Designing a minibinder against a Corynebacterium siderophore-interacting protein

The site on this Corynebacterium siderophore-interacting protein posed a mixed chemical problem. Aromatic rings lay among arginines, lysines and polar loops, so a binder had to cover nonpolar surface without leaving charges or hydrogen-bonding groups stripped of water and unpartnered. All structures here were modelled, and every effect on binding is a prediction rather than a measurement.

Target sequence: MTTRPLTAFADHELRDSPAEPGHHLVQARVVDVTEIAPHLRRIELTSPDFHDWTMTMTGPDEFFGLVMPPEHLNTTSEFFPLLENLPRQERANLHSTLNAINEDQRPALRWYTVRHLDAQRGTMAFDIATHGVTQESLGESVNSADAHTHTKVGPGLRWALCARPGDPVGIFSARGLWDRRWDRQLVVADALSVPSALAIAEFMTDLHPGQLQSIRFVITVESEADVEASAVEWLRTHAEHVEVFYRPIAEQADAVLKYLQSESHDKPDYVWVSGEGNLCKDIRRLAVKDWGLEADAIFWCPYWYIGRPRP

Starting binder, 66 residues: SIAEEVTKRLKKKLTKEFPGYPKEDVDQTVDDEMEFNEPLIDEDEMEEVMYKLIKIQLRIQYAPLA

Predicted structure:
Amino acid sequence: MTTRPLTAFADHELRDSPAEPGHHLVQARVVDVTEIAPHLRRIELTSPDFHDWTMTMTGPDEFFGLVMPPEHLNTTSEFFPLLENLPRQERANLHSTLNAINEDQRPALRWYTVRHLDAQRGTMAFDIATHGVTQESLGESVNSADAHTHTKVGPGLRWALCARPGDPVGIFSARGLWDRRWDRQLVVADALSVPSALAIAEFMTDLHPGQLQSIRFVITVESEADVEASAVEWLRTHAEHVEVFYRPIAEQADAVLKYLQSESHDKPDYVWVSGEGNLCKDIRRLAVKDWGLEADAIFWCPYWYIGRPRP
Amino acid sequence: SIAEEVTKRLKKKLTKEFPGYPKEDVDQTVDDEMEFNEPLIDEDEMEEVMYKLIKIQLRIQYAPLA
Repeated sequence: MTTRPLTAFADHELRDSPAEPGHHLVQARVVDVTEIAPHLRRIELTSPDFHDWTMTMTGPDEFFGLVMPPEHLNTTSEFFPLLENLPRQERANLHSTLNAINEDQRPALRWYTVRHLDAQRGTMAFDIATHGVTQESLGESVNSADAHTHTKVGPGLRWALCARPGDPVGIFSARGLWDRRWDRQLVVADALSVPSALAIAEFMTDLHPGQLQSIRFVITVESEADVEASAVEWLRTHAEHVEVFYRPIAEQADAVLKYLQSESHDKPDYVWVSGEGNLCKDIRRLAVKDWGLEADAIFWCPYWYIGRPRP
Repeated sequence: SIAEEVTKRLKKKLTKEFPGYPKEDVDQTVDDEMEFNEPLIDEDEMEEVMYKLIKIQLRIQYAPLA
């Protein structure tokens, strides 16, 4: 559950502002790792900065950058001085700053959604999809008959599968881009963006429970192993329009598109879609071509697409 | 190509709009986002859609450190 007050979220206009002041790089430690579903882990972090971390310029669908130590620093406090000593006068941004570090000493950077923030406890949690990969299966992959089932594990998943309480990590401050001002909304999420959709729904239960009934949630995942079952149950209890698809990744975009084009559904005034790129593409096209929505009424963010990781 | 022309226009536009960012960081963001997203975008909407996506990335992934 989010506990952030409504006034902590930035107006949509801030997303279109020119260059902003720099973001903060927060030092945090793992406090808990929980398997909340067979293919889903929740990682809870603590930091002194989370007590005062206001996300006043963001929304409930906040993205943040997870800055993961290189292997030789992943269990030591030496990672925090590395973060503190990053050159700021020579660099405009975190990406180029990290890329200037020699590869064997370079922290990894991956983006996730804030799932829960508890300012009183000073904790922040996020969810990471594992797609059935385990710490054990990382060791088994190279020469087995099943080697093709676990071929590329990115640094975020690799870190998360090995994360333990006390491990250091950096957090690059978040942004949320969902627009709360629209009444009739469509929110489409896949396994990677379900945390954002749930955060939107939870925020609306605090703000305007009646308006939550005007939001249609469409969630598409491969199986029940990829979602927190209690969160799906919660969503179905609190929102009137919830559709959940259990389909192979390659079929998800088509299934969602066919559903949205079938039977008379009231067209939305606003669309939010994040996740797999073809899903995002198909929903954006539907919104523009069939529903005539203007660009300002469509938020879409491809996190990845089949065969191509995020660069 | 259309993608190359869009890339050139976006680099000029966004460098001007984000003058506090190093030009090379803005240019690299445009190149990275065009390479990733171009297959997902129709040619007739490419510049408008990519402009919005790249602005988001400049504010999140490529924002200056405080």

Each candidate was made from the template, the best design up to that point, and compared with it. All edits were to the binder.

1. Ala63Ser and Pro64Glu, in the C-terminal tail, made the modelled interface deteriorate. Ala63 had rested against target His23, while Pro64 had touched target Ala92 and shared a backbone hydrogen bond with His23. The candidate could not be placed reliably, so its new contacts were unknown, and the starting design remained the template.

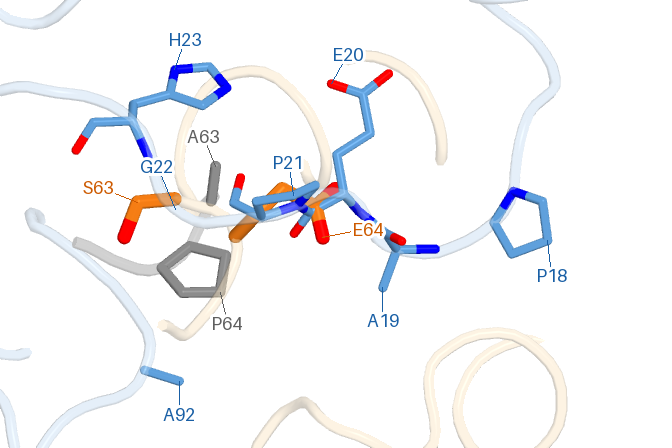
Ala63Ser and Pro64Glu laid onto the earlier pose near target His23 and Ala92, with old side chains gray, new ones orange and target residues blue. Here and below, any dashes link polar atoms that lie close in one sampled model; the text follows the consensus of the predictions, so the two can differ.

2. Val49Gly in helix 3, with Ala63Pro and Pro64Gly in the tail, was predicted to be helpful. Position 63 moved from target His23 to His24, while the glycines gave up most of the packing on target Trp300 and all of it on Ala92. Elsewhere, binder Asp25 gained a hydrogen bond to target Ser96, and binder Leu53 reached target Pro302. Relocating the rigid proline may have reshaped the tail favorably, but no edit was tested alone. All three entered the template.

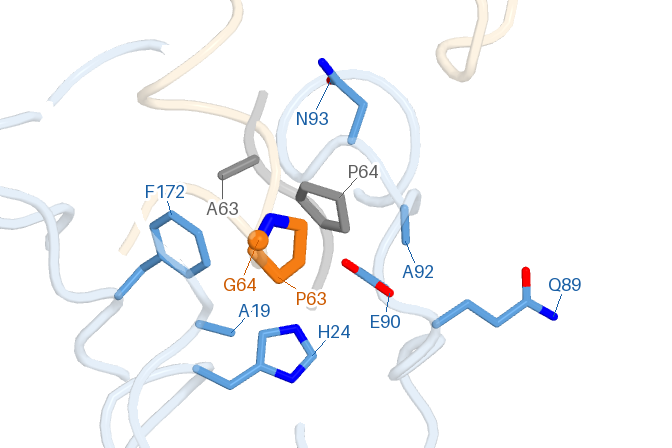
Ala63Pro and Pro64Gly beside target Ala19, His24 and Ala92.

3. With Phe36Met in helix 2, Ile60Val in helix 3 and Ala66Gly at the terminus, the binder was predicted to bind far worse. Phe36 had lain against a broad target patch including Pro302, Tyr303, Trp304 and Tyr305, and Ile60 against target Phe63 and Trp111; Ala66 had made only glancing contact. No dependable pose emerged. Lost nonpolar packing was a plausible cause, though the blame could not be divided.

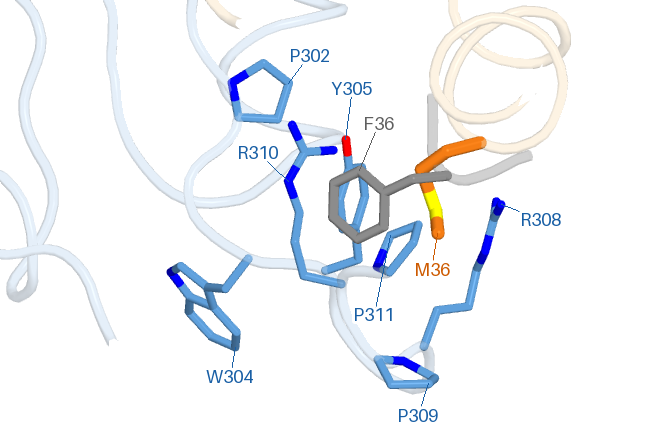
Phe36Met with target Pro302, Trp304, Tyr305 and Arg308.

4. Tyr62Trp, in the tail, was predicted to be very harmful. The tyrosine had fitted against target Arg91, Ala92 and Asn93, whereas the candidate's placement was uncertain. The larger indole may have been too bulky for this loop.

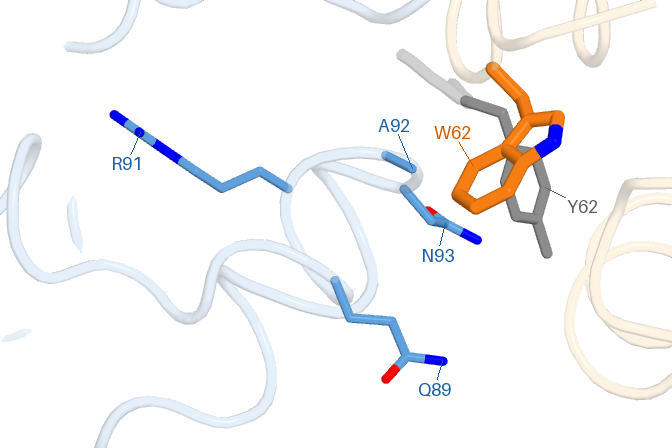
Tyr62Trp beside target Arg91, Ala92 and Asn93.

5. After Tyr21Ala, in the loop before helix 2, the modelled interface deteriorated sharply. Tyr21 had only brushed target Arg91, so its contacts did not explain why the candidate lacked a reliable pose. The ring may have supported the binder's own fold.

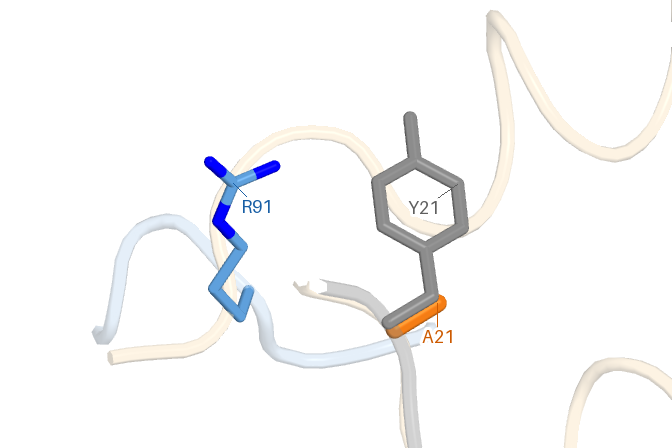
Tyr21Ala laid onto the earlier pose near target Arg91.

6. Gly20Tyr, in the same loop, and Phe36Leu gave a candidate predicted to bind much worse. Position 20 grazed target Arg91 before and after. Leu36 kept target Tyr305 and Pro311 but no longer covered Pro302, Tyr303 or Trp304, and a new hydrogen bond from binder Asn37 to Tyr305 did not compensate. Leucine probably offered too little flat surface, although replacing a loop glycine could also have been costly.

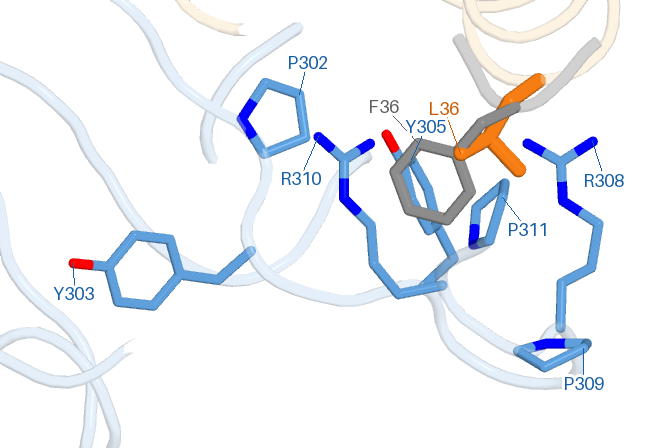
Phe36Leu with target Pro302, Tyr303, Tyr305 and Pro311.

7. Asp42Glu, in the loop between helices 2 and 3, was predicted to be severely harmful. Asp42 had formed a salt bridge with target Arg285, and the candidate had no trustworthy pose. Since the charge was preserved, the extra methylene presumably upset the geometry of the ion pair or of the loop itself.

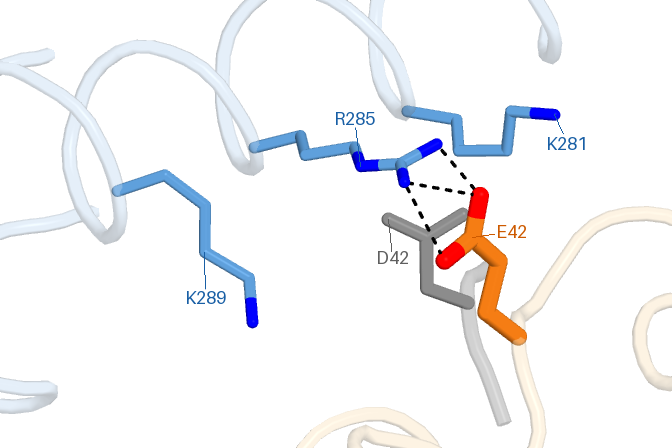
Asp42Glu near target Lys281, Arg285 and Lys289.

8. With Glu33Gln in helix 2 and Lys52Trp in helix 3, the modelled interface improved. Neither residue at 33 held a consistent target contact. Position 52 exchanged a salt bridge with target Asp296 for packing on Ala295. The binder also shifted, so that its Asp25 and Thr29 gained hydrogen bonds to target Asn93, and Phe36 switched its backbone hydrogen bond from target Tyr305 to Arg308. The gain could have come from the new packing or the repositioning. Both edits were carried forward.

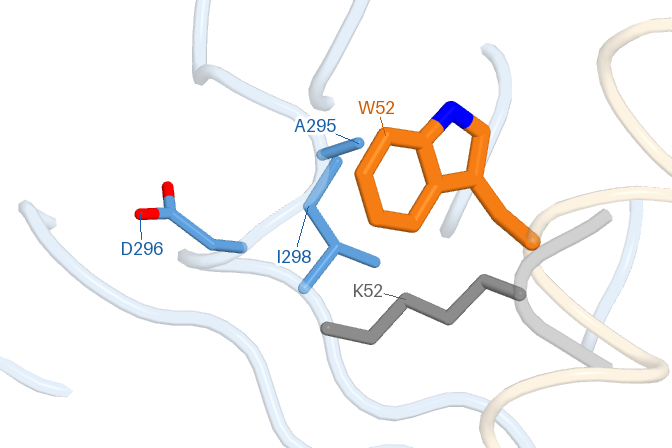
Lys52Trp beside target Ala295, Asp296 and Ile298.

9. Ile56Val and Gln61Met in helix 3, together with Tyr62Phe, were predicted to be harmful. The shorter Val56 scarcely reached target Phe299, which isoleucine had covered. Position 61 moved from target Trp111 to His95, and Phe62 stayed against target Ala92 and Asn93 but lost the hydrogen bond to the latter. Binder Ile60 also lost its backbone hydrogen bond with target Arg175. Several small losses may have added up.

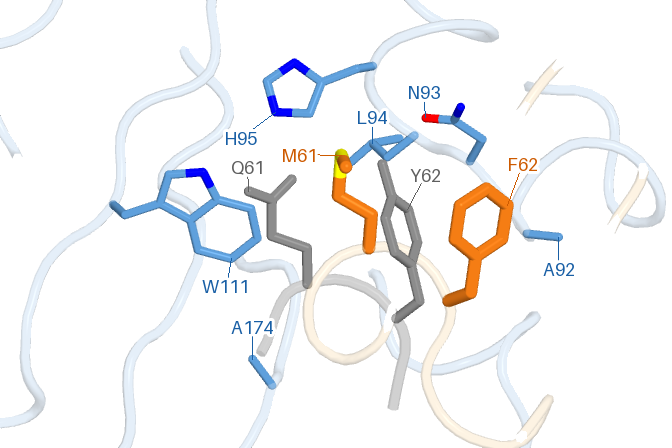
Gln61Met and Tyr62Phe with target Ala92, Asn93, His95 and Trp111.

10. Phe36Tyr alone caused a large deterioration in the modelled interface. The ring left target Pro302, Tyr303 and Tyr305 for Pro311, the pose shifted, and binder Pro39 lost contact with target Tyr305 and Arg308. Burying a hydroxyl requires both room and a polar partner, and this patch may have lacked one or both.

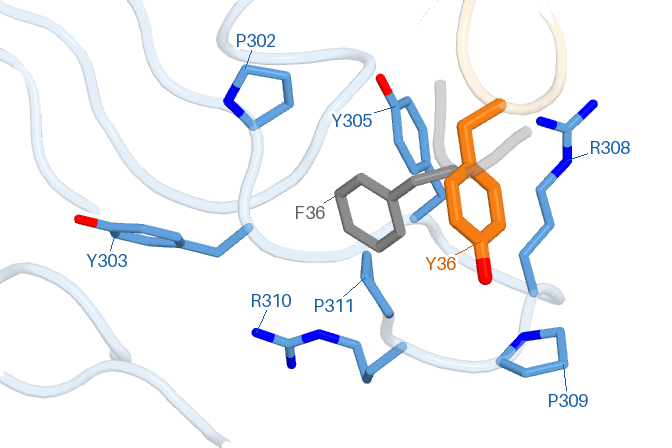
Phe36Tyr with target Pro302, Tyr305, Arg308 and Pro311.

11. The candidate carrying Arg59Asn in helix 3 and Leu65Trp in the tail was predicted to bind far worse. Arg59 had leaned on target Leu177, which asparagine hardly reached; position 65 made no lasting contact in either form. The binder moved, and its Phe36 lost target Pro302. Arginine's long aliphatic stem may have mattered, but the edits were not separated.

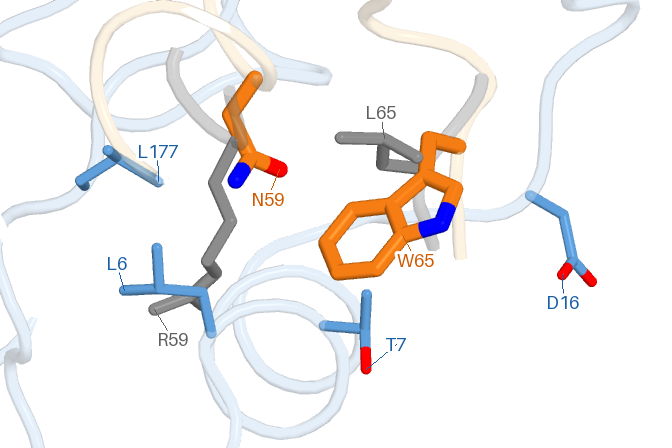
Arg59Asn and Leu65Trp with target Leu6, Asp16 and Leu177.

12. Trp52His was predicted to be helpful. Tryptophan had simply rested on target Ala295. Histidine packed against target Ala295, Ile298 and Trp300, and hydrogen-bonded to the backbones of the first two and to Trp300. A compact ring able to donate and accept hydrogen bonds apparently suited these exposed polar groups, outweighing the loss of the bonds from binder Asp25 and Thr29 to target Asn93. His52 joined the template.

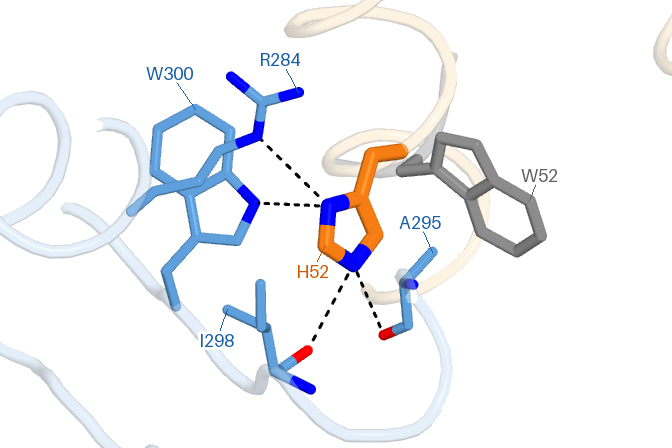
Trp52His beside target Ala295, Ile298 and Trp300.

13. Under Glu35Ala in helix 2, Ile56Met and Ile60Phe, the modelled interface deteriorated. Position 35 remained marginal. Met56 traded target Phe299 for Leu177, while Phe60 kept target Phe63 and reached Trp111 but lost Leu177, Phe299 and the backbone hydrogen bond with Arg175. Binder His52 also lost both its bonds to the target backbone, suggesting that the longer side chains disturbed the seating of helix 3.

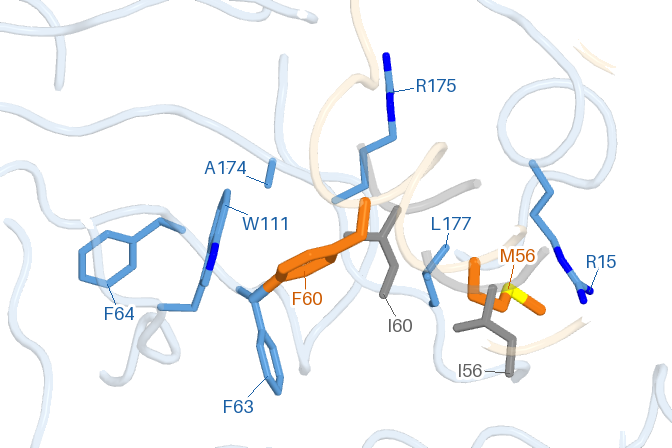
Ile56Met and Ile60Phe with target Phe63, Trp111, Arg175 and Leu177.

14. Ile41Leu, in the loop after helix 2, with Gln61Arg and Tyr62Phe, was predicted to be harmless but brought no gain. Position 41 had no persistent contact before or after. Position 61 lost a backbone hydrogen bond to target His23 and only skimmed Ala92 and Trp111, while position 62 replaced its hydrogen bond to target Asn93 with packing. Those bonds seemed dispensable here, and the template stayed unchanged.

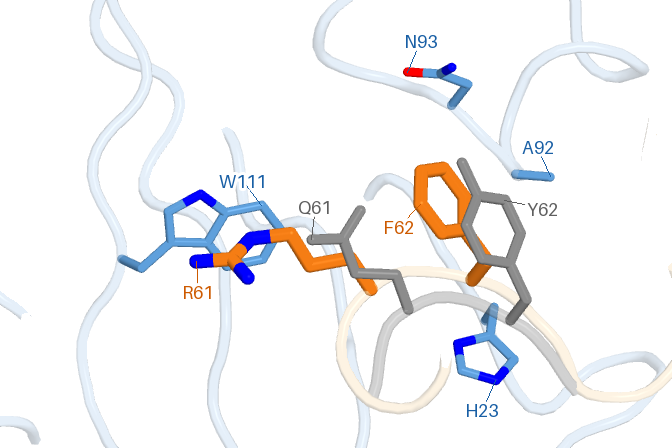
Gln61Arg and Tyr62Phe near target His23, Ala92, Asn93 and Trp111.

15. Ile41Leu and Tyr62Phe, with Gln61 retained, left predicted binding about the same. Leu41 again found no regular partner, and Phe62 lay against target Arg91 instead of bonding to Asn93. Comparison with candidate 14 suggested that Gln61Arg had mattered little. Neither edit was kept.

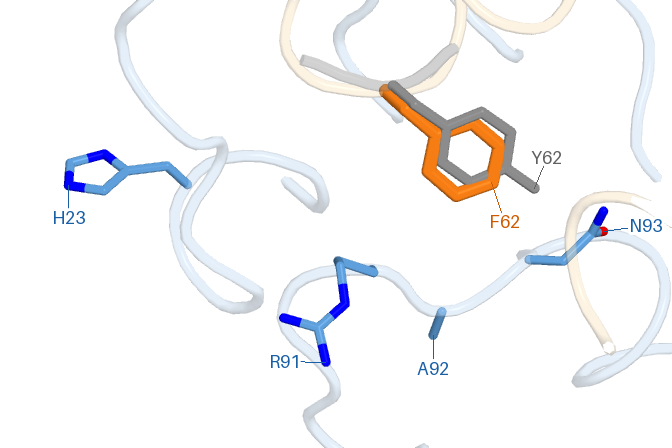
Tyr62Phe beside target Arg91, Ala92 and Asn93.

The best design overall was candidate 12, which had a confidently modelled interface and was predicted to bind far better than the start. It carried Glu33Gln, Val49Gly, Lys52His, Ala63Pro and Pro64Gly.

Final sequence: SIAEEVTKRLKKKLTKEFPGYPKEDVDQTVDDQMEFNEPLIDEDEMEEGMYHLIKIQLRIQYPGLA

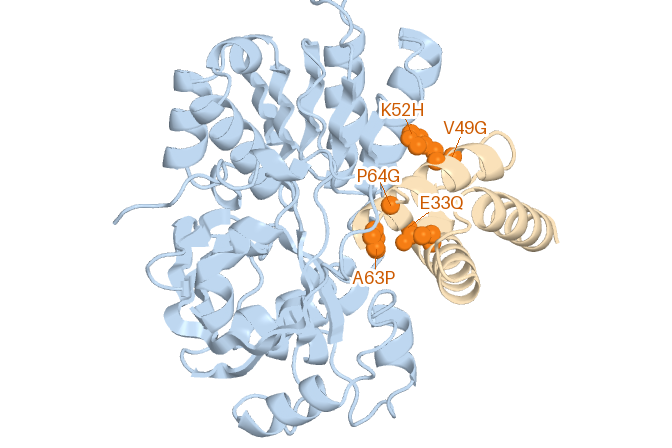
The whole final complex, with the target pale blue, the binder pale orange and side chains that differ from the start as orange spheres.

For this target, the predictions favored two helices bearing closely fitted side chains. On helix 2, they favored phenylalanine at 36 against target Pro302, Tyr303 and Tyr305, with binder Leu40 packing nearby. On helix 3, they favored histidine at 52 for hydrogen bonding around target Ala295, Ile298 and Trp300. Less certainly, because the edits came in groups, they favored isoleucines at 56 and 60 against target Phe299, a long side chain at 59 against target Leu177, and a tail with Pro63 and Gly64. In the binder's loops, Asp42 and Tyr21 were best left alone, and position 62 appeared to accept phenylalanine but not tryptophan. Above all, the predictions argued against assuming that a similar side chain is safe: one added hydroxyl at 36 or one added methylene at 42 was enough for a large predicted loss.